The target, an archaeal ArnR1-like winged helix-turn-helix domain-containing protein: MTKSYRSKIRILVDMMRTIKREGSDGVGPTKILYGANLSHDRLTEYLEELMKKNLILENDIDENRRIYSLTEKGREFLQEFKKIERFSEAFGIEV

The starting antibody Fv: VH: QVQLVQSGAEVKKPGASVKVSCKAFGYTFTKYLMHWVRQAPGQGLEWVGWIFTNRGWTNYAQKFQGRVTMTRDTSISTAYMELSRLRSDDTAVYYCARDLFGDIIFDIWGQGTMVTVSS VL: DIQMTQSPSSVSASVGDRVTIACRASESIRGSLNWYQQRPGKAPQLLIYATSLLHSGVPSRFSGSGSGTDFTLTINSLQPEDFATYYCQQDESSPLTFGGGTKLEIK

Structure prediction before any mutation:
């Protein structure tokens, strides 16, 4: 497993992209954890932040099962973030 | 210097299996999803599936469920696609492609591997 | 699954011409559309992603536009190296899907 340090925004985007590519039915926390290469502590913190920003929604299937999906704002955020990535690439800088 | 190099052309009989390899150079193999896309002669592009190279998780197009297996060997930065119970309409060029952002945008493609299935 | 329909299936044009290729999605894909160029005998290459963002090294004569279900790729002042097949591809919903392609031929 390759380890690298990422900025917070990179991590949040990786989480959102994991949710997007796993399908429209929503995605459980285990896939987000591993898809975005997170620790368990960071997973909880960042899921709460994404929900607070209205970028993702949480749906409780029951007390022990939760799934996450992107909001319209979350999908728009990912679209706009591609512009930032394109801009940074033009200067040889990774976000 | 970033590139994907695929194994050579294959000729198979109906009912056989084929395993195509895709070796990555010049980037960290486990940081990117790998997709497989095929193209029958004179036809368009058809998505086969992806593998999360880090964990080995896969997602296959429904058409290929039960016949395709995608694997990888991280020690040699190589992804594999195996297609079983081949039929003549599996004749195609098979491409591996790197997912640029994990957002299904293919920035680097292998050169393609021709698989011919003939009786 | 989201079906992607390209038109025309082929087009003949001359060097210096302006060419427009259409791509329609069966349901809204917002701005989640990518374009690829495939020269004869070669693998596809990324041209445009997110509807209108040019991939690194792609000439400015290429542009993309659209939203929702209707998208276009435009090539201004066609060059000899632009004779190829062009594919659109949506990344909004799994499974990802490609259009059928538009072959651009020299007149």
């Amino acid at each position: 497993m390759t380890k690298s340090y990422r900025s917070k925004i990179r991590i949040l985007v990786d989480m959102m992209r994991t949710i997007k590519r796993e399908g429209s039915d929503g995605v459980g926390p285990t896939k987000i954890l591993y898809g975005a290469n997170l620790s368990h502590d960071r997973l909880t913190e960042y899921l709460e932040e994404l929900m607070k920003k209205n970028l993702i929604l949480e749906n409780d299937i029951d007390e022990n099962r939760r799934i996450y999906s992107l909001t319209e704002k979350g999908r728009e955020f990912l679209q706009e973030f591609k512009k930032i990535e394109r801009f940074s690439e033009a200067f040889g800088i990774e976000v | 210097q970033v590139q994907l190099v695929q194994s050579g052309a294959e000729v198979k009989k109906p009912g056989a299996s084929v395993k195509v390899s895709c070796k990555a150079f010049g980037y960290t193999f486990t940081k990117y999803l790998m997709h497989w896309v095929r193209q029958a002669p004179g036809q368009g592009l058809e998505w086969v599936g992806w593998i999360f190279t880090n964990r080995g998780w896969t997602n296959y197009a429904q058409k290929f469920q039960g016949r395709v297996t995608m694997t990888r060997d991280t020690s040699i930065s190589t992804a594999y696609m195996e297609l079983s119970r081949l039929r003549s309409d599996d004749t195609a060029v098979y491409y591996c492609a790197r997912d640029l952002f994990g957002d299904i945008i293919f920035d680097i493609w292998g050169q393609g591997t021709m698989v011919t299935v003939s009786s | 699954d989201i079906q992607m329909t390209q038109s025309p299936s082929s087009v003949s044009a001359s060097v210096g011409d302006r060419v427009t290729i259409a791509c329609r999605a069966s349901e809204s894909i917002r701005g989640s559309l990518n374009w690829y160029q495939q020269r004869p005998g070669k693998a596809p290459q990324l041209l445009i992603y997110a509807t209108s963002l040019l991939h690194s090294g792609v000439p400015s004569r290429f542009s993309g536009s659209g939203s929702g279900t209707d998208f276009t790729l435009t090539i201004n002042s066609l060059q000899p190296e632009d004779f190829a097949t062009y594919y659109c591809q949506q990344d909004e919903s799994s499974p990802l899907t490609f259009g059928g392609g538009t072959k651009l031929e020299i007149k």

The site was largely helical and rich in basic residues, including Arg17, Lys20, Arg21, Arg75, Lys82 and Arg86, with an aromatic surface at Tyr34. Antibody residues carry H: or L: for the heavy or light chain and are numbered sequentially along each; unprefixed residues are the target's. All structures and changes in binding described here were predicted, and none was measured. Each mutant was built on and compared with the baseline, the best design up to that point.

H:R55S + H:D103Q replaced an arginine lying against Tyr34 and a CDR-H3 aspartate salt-bridged to Arg17, Lys20 and Lys82. The pair was predicted to be strongly deleterious, and the antibody could not be placed reliably on the target. Removing an acid from that basic cluster was a likely cause, though the arginine may also have mattered.

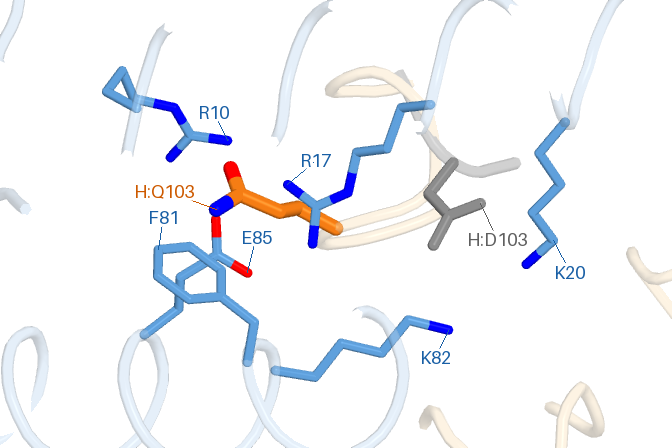
H:D103Q laid onto the earlier pose, with the old side chain gray, the new one orange, and target residues including Arg17, Lys20 and Lys82 blue. Dashes in these pictures mark polar contacts in a single prediction; some don't hold up in repeat predictions, and the text doesn't count them.

H:D103T + L:L54H changed the same aspartate along with a CDR-L2 leucine whose backbone hydrogen-bonded to Arg86. The prediction was again strongly deleterious, with no dependable binding geometry. A backbone bond can often survive a new side chain, so suspicion fell mainly on the lost charge.

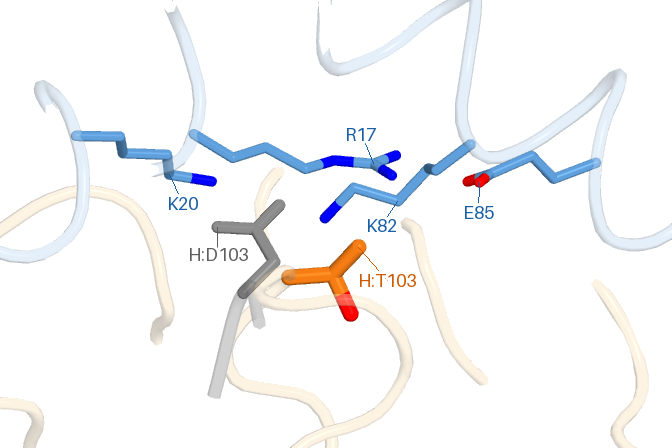
H:D103T with Arg17, Lys20, Lys82 and Glu85.

In L:Y49F + L:L53E, the original framework tyrosine rested on Arg86, and the CDR-L2 leucine on Lys82 and Lys83. This mutant was predicted to be deleterious. The phenylalanine contacted Lys82 and Arg86, while the glutamate kept only Lys83 and formed no salt bridge. Leucine may have suited the lysines' hydrocarbon stems better, although loss of the tyrosine hydroxyl could have contributed.

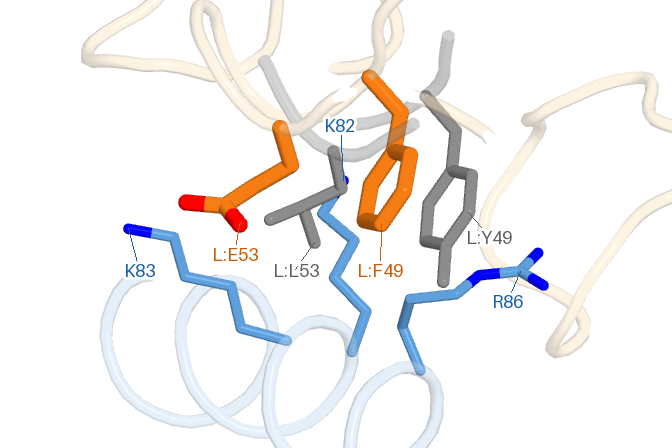
L:Y49F + L:L53E with Lys82, Lys83 and Arg86.

H:F101I + L:E92A removed a CDR-H3 ring that lay against Arg17 and Glu85, and a CDR-L3 glutamate paired with Arg75. The combination was predicted to be strongly deleterious and yielded no trustworthy complex. Either a poorly fitting branched side chain or the missing salt bridge could have been responsible.

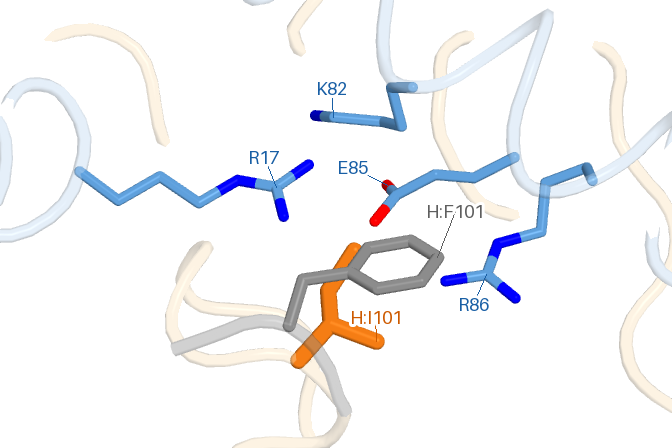
H:F101I with Arg17, Lys82, Glu85 and Arg86.

H:W50Y + H:I105L altered a CDR-H2 tryptophan touching Glu22 and a CDR-H3 isoleucine touching Lys82. Predicted to be beneficial, it became the baseline. H:Tyr50 hydrogen-bonded to Glu22 and lay against Arg21, whereas H:Leu105 had no consistent target contact. A hydroxyl able to engage the carboxylate plausibly helped, but neither mutation was tested alone.

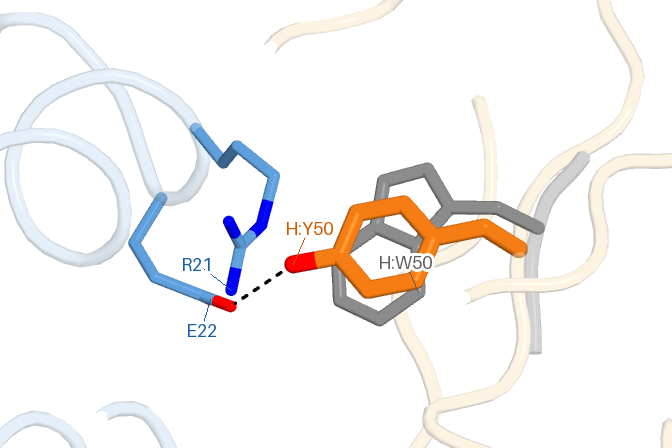
H:W50Y with Arg21 and Glu22.

L:S94A took the hydroxyl from a CDR-L3 serine that only grazed Arg21 and Gly23. The predicted effect was neutral, and the serine was kept. Alanine made the same faint contacts, suggesting that the hydroxyl contributed little.

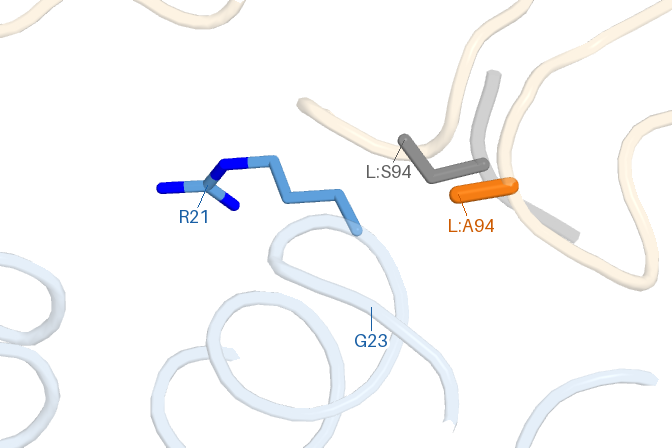
L:S94A with Arg21 and Gly23.

H:F101M + L:S56T exchanged the phenylalanine, now resting on Glu85, and a CDR-L2 serine at the fringe of Glu89. This too was predicted to be neutral and was not adopted. Methionine brushed Arg10, Arg17 and Glu85, threonine hydrogen-bonded to Glu89, and H:Ile104 lost its packing against Arg21. The new bond may have offset looser CDR-H3 packing.

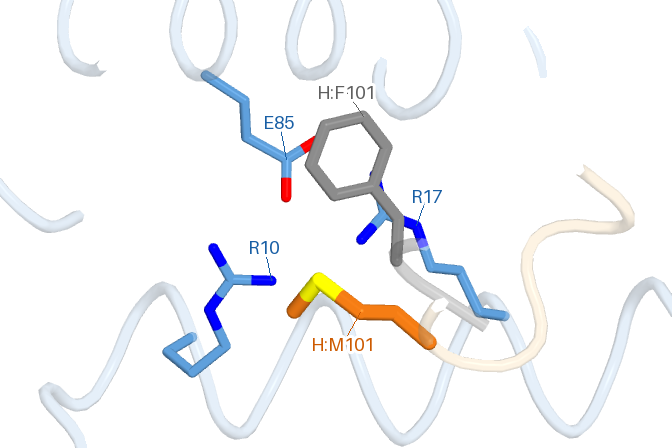
H:F101M with Arg10, Arg17 and Glu85.

Within CDR-H2, H:F52L + H:N59I replaced a phenylalanine covering Tyr34 and Gly35 and an asparagine in light contact with Arg21 and Glu22. The computed outcome was strongly deleterious, and no reliable pose emerged. A flat ring may fit the shallow surface at a glycine better than leucine, while isoleucine may have been unwelcome beside charged residues.

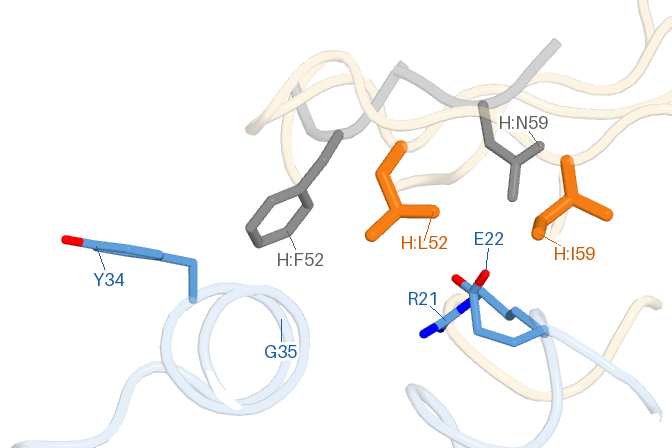
H:F52L + H:N59I with Arg21, Glu22, Tyr34 and Gly35.

L:S94D put an acid in place of the serine that skimmed Arg21 and Gly23. It was predicted to be deleterious. The antibody adopted a different pose, in which L:Asp94 formed a salt bridge with Arg86 but pressed against the like-charged Glu89. The shift suggested that aspartate was poorly accommodated in the original arrangement, despite the nearby arginine.

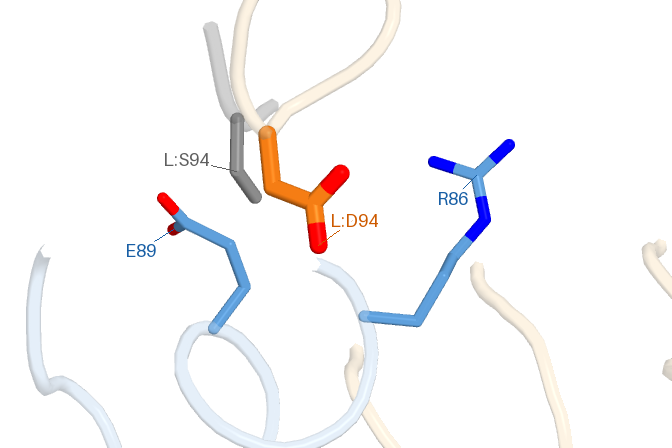
L:S94D with Arg86 and Glu89, the old binder laid onto the new pose.

H:G102N added a side chain to a CDR-H3 glycine whose backbone hydrogen-bonded to Arg21. The mutation was predicted to be beneficial and was carried forward. Asparagine made the same backbone bond, so the contacts did not explain the gain. Being less flexible than glycine, it may have steadied the loop.

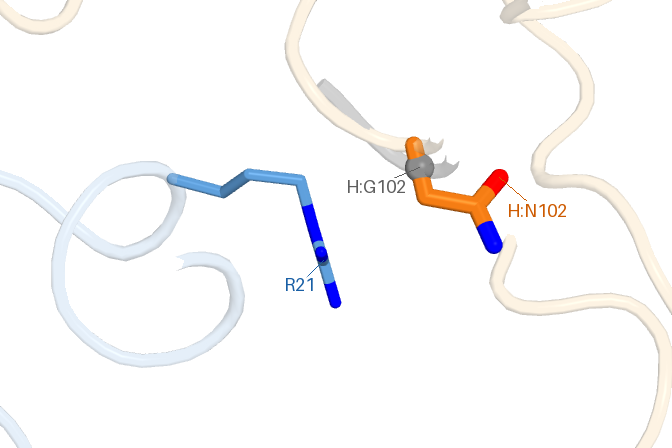
H:G102N with Arg21.

L:S56F + L:D91S changed a serine on the edge of Arg86 and Glu89, and a CDR-L3 aspartate salt-bridged to Lys20 and Lys82. Together they were predicted to be strongly deleterious. Phenylalanine packed against Arg86, Glu89 and Ala90. L:Ser91 retained a backbone hydrogen bond to Lys20 without the salt bridges, and H:Asp103 lost its packing on that lysine. The added hydrophobic contact apparently could not make up for the lost charge pairing.

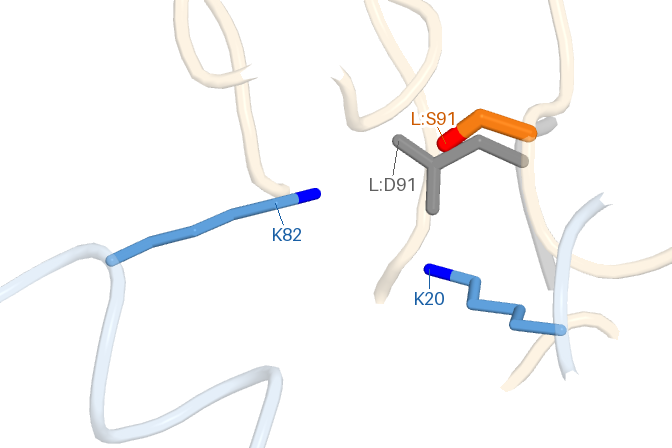
L:D91S with Lys20 and Lys82.

H:W57T + H:L105I shrank a CDR-H2 tryptophan spanning Thr30, Lys31 and Tyr34, and restored isoleucine where leucine scarcely reached Lys82. The prediction was beneficial, and both mutations entered the baseline. H:Thr57 touched only Tyr34, H:Ile105 packed against Lys82 as L:Tyr49 lost that contact, and H:Tyr50 gained a hydrogen bond to Arg21. The large indole was evidently dispensable; the gain could have come from CDR-H2 settling differently, from the restored isoleucine, or from both.

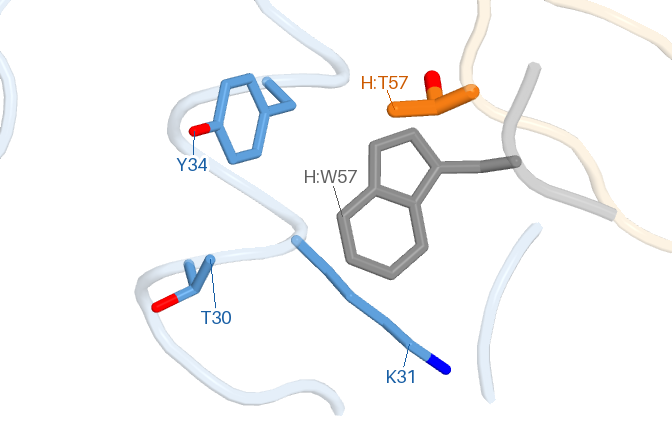
H:W57T with Thr30, Lys31 and Tyr34.

L:D91S + L:S94T replaced the aspartate bridging Lys20 and Lys82, and the serine loosely neighbouring Lys20, Arg21, Gly23 and Ser24. This mutant was predicted to be strongly deleterious, and its position on the target was uncertain. Both mutants containing L:D91S had now fared badly, which implicated the lost carboxylate without isolating it.

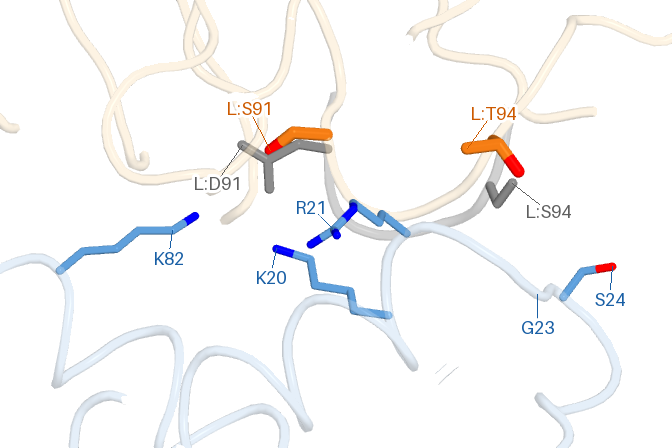
L:D91S + L:S94T laid onto the earlier pose, with Lys20, Arg21, Gly23, Ser24 and Lys82.

H:D103E lengthened the acid held by Arg17, Lys20 and Lys82. Its predicted effect was neutral, so aspartate stayed. Glutamate preserved those salt bridges and reached Leu78. Elsewhere H:Arg55 and H:Phe101 gained packing, while L:Leu53 lost Lys83 and L:Asp91 lost its bridge to Lys82. Charge seemed to matter more here than exact length.

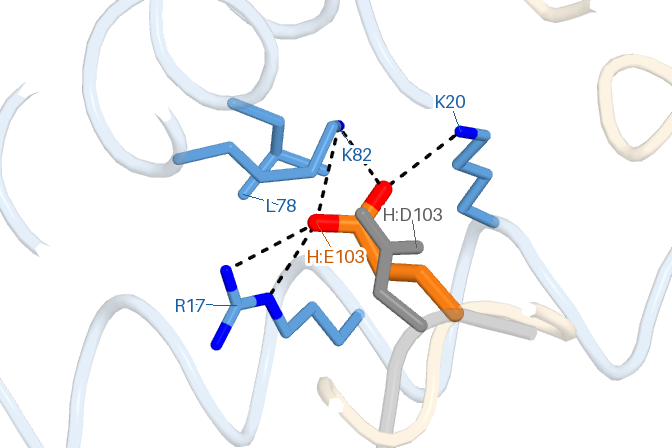
H:D103E with Arg17, Lys20, Leu78 and Lys82.

H:R55S + H:D103Q was then applied to the current baseline, where the arginine lay on Tyr34 and hydrogen-bonded to Asn37, and the aspartate still bridged the basic cluster. It was predicted to be deleterious, though less severely than on the starting design. Serine barely reached Tyr34, and glutamine traded the salt bridges for hydrogen bonds to Arg17 and Glu85. H:Phe52 also lost its packing on Tyr34, as did L:Tyr49 on Arg86. A neutral amide was probably an incomplete substitute for the acid, with the missing arginine a possible further cost.

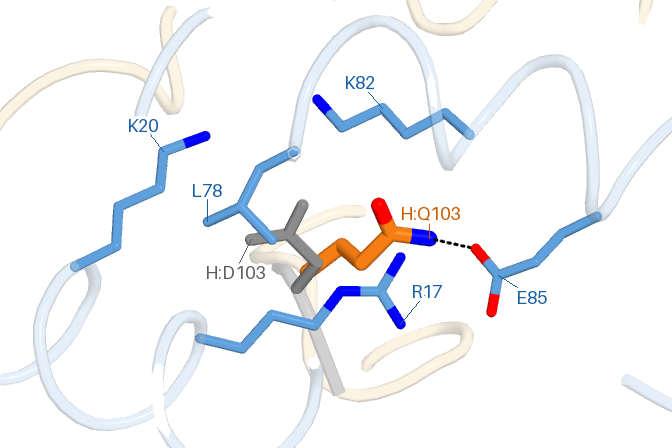
H:D103Q with Arg17, Lys20, Leu78, Lys82 and Glu85.

L:Y49Q + L:E92D replaced the tyrosine against Arg86 and shortened the glutamate that held Arg75 by a salt bridge and a backbone hydrogen bond. The pair was predicted to be strongly deleterious. Aspartate kept these interactions, but glutamine made no lasting contact and H:Phe52 came away from Tyr34. Loss of the aromatic ring was therefore the likelier cause.

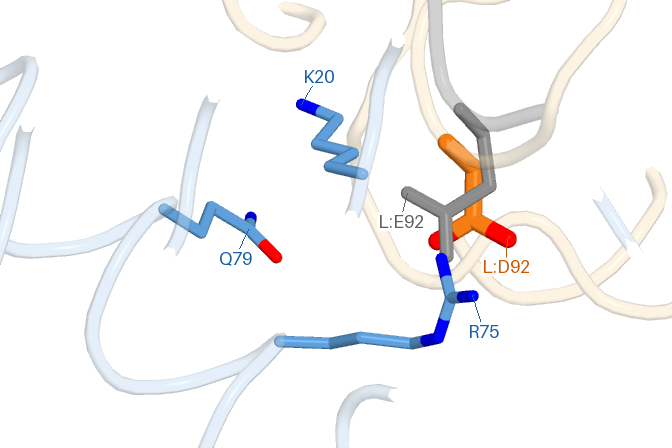
L:E92D with Lys20, Arg75 and Gln79.

The best design overall carried H:W50Y + H:W57T + H:G102N, with H:Ile105 back as it began. Its interface was modelled with confidence, and its predicted binding was far better than that of the starting Fv.

Its sequence: VH: QVQLVQSGAEVKKPGASVKVSCKAFGYTFTKYLMHWVRQAPGQGLEWVGYIFTNRGTTNYAQKFQGRVTMTRDTSISTAYMELSRLRSDDTAVYYCARDLFNDIIFDIWGQGTMVTVSS VL: DIQMTQSPSSVSASVGDRVTIACRASESIRGSLNWYQQRPGKAPQLLIYATSLLHSGVPSRFSGSGSGTDFTLTINSLQPEDFATYYCQQDESSPLTFGGGTKLEIK

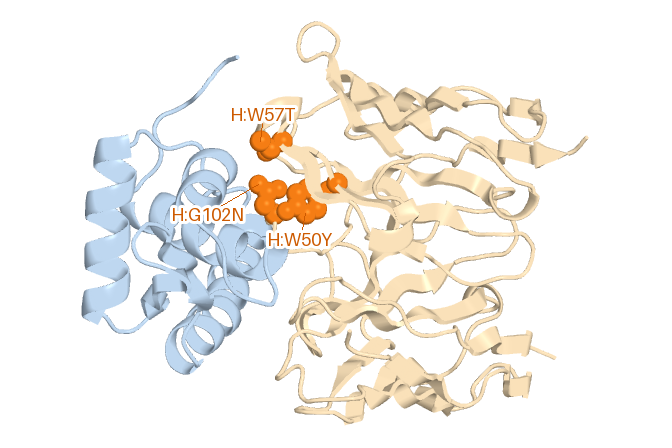
The final complex, with the target pale blue, the antibody pale orange and side chains that differ from the start as orange spheres.

The predictions favored a binder that met this basic surface with well-placed acids: aspartate or glutamate at H:103 for Arg17, Lys20 and Lys82, aspartate at L:91 for Lys20 and Lys82, and probably an acid at L:92 for Arg75. Around these they favored aromatic rings, with H:Phe52 over Tyr34 and Gly35, L:Tyr49 against Arg86, and H:Tyr50 hydrogen-bonding to Arg21 and Glu22. Hydrophobic packing came from H:Ile105, L:Leu53 and H:Phe101, where methionine also seemed tolerable. Threonine sufficed at H:57, alongside H:Arg55 on Tyr34, and asparagine was preferred to glycine at H:102, the only gain traced to a single mutation.

Most other preferences rested on paired mutations and were less certain. With that caveat, the predictions argued against neutralizing H:Asp103 or L:Asp91 and against removing the rings at H:52 or L:49. They also argued against adding acids merely because the target is basic: neither glutamate at L:53 nor aspartate at L:94 appeared in an improved design, and the latter position was better left as serine or alanine.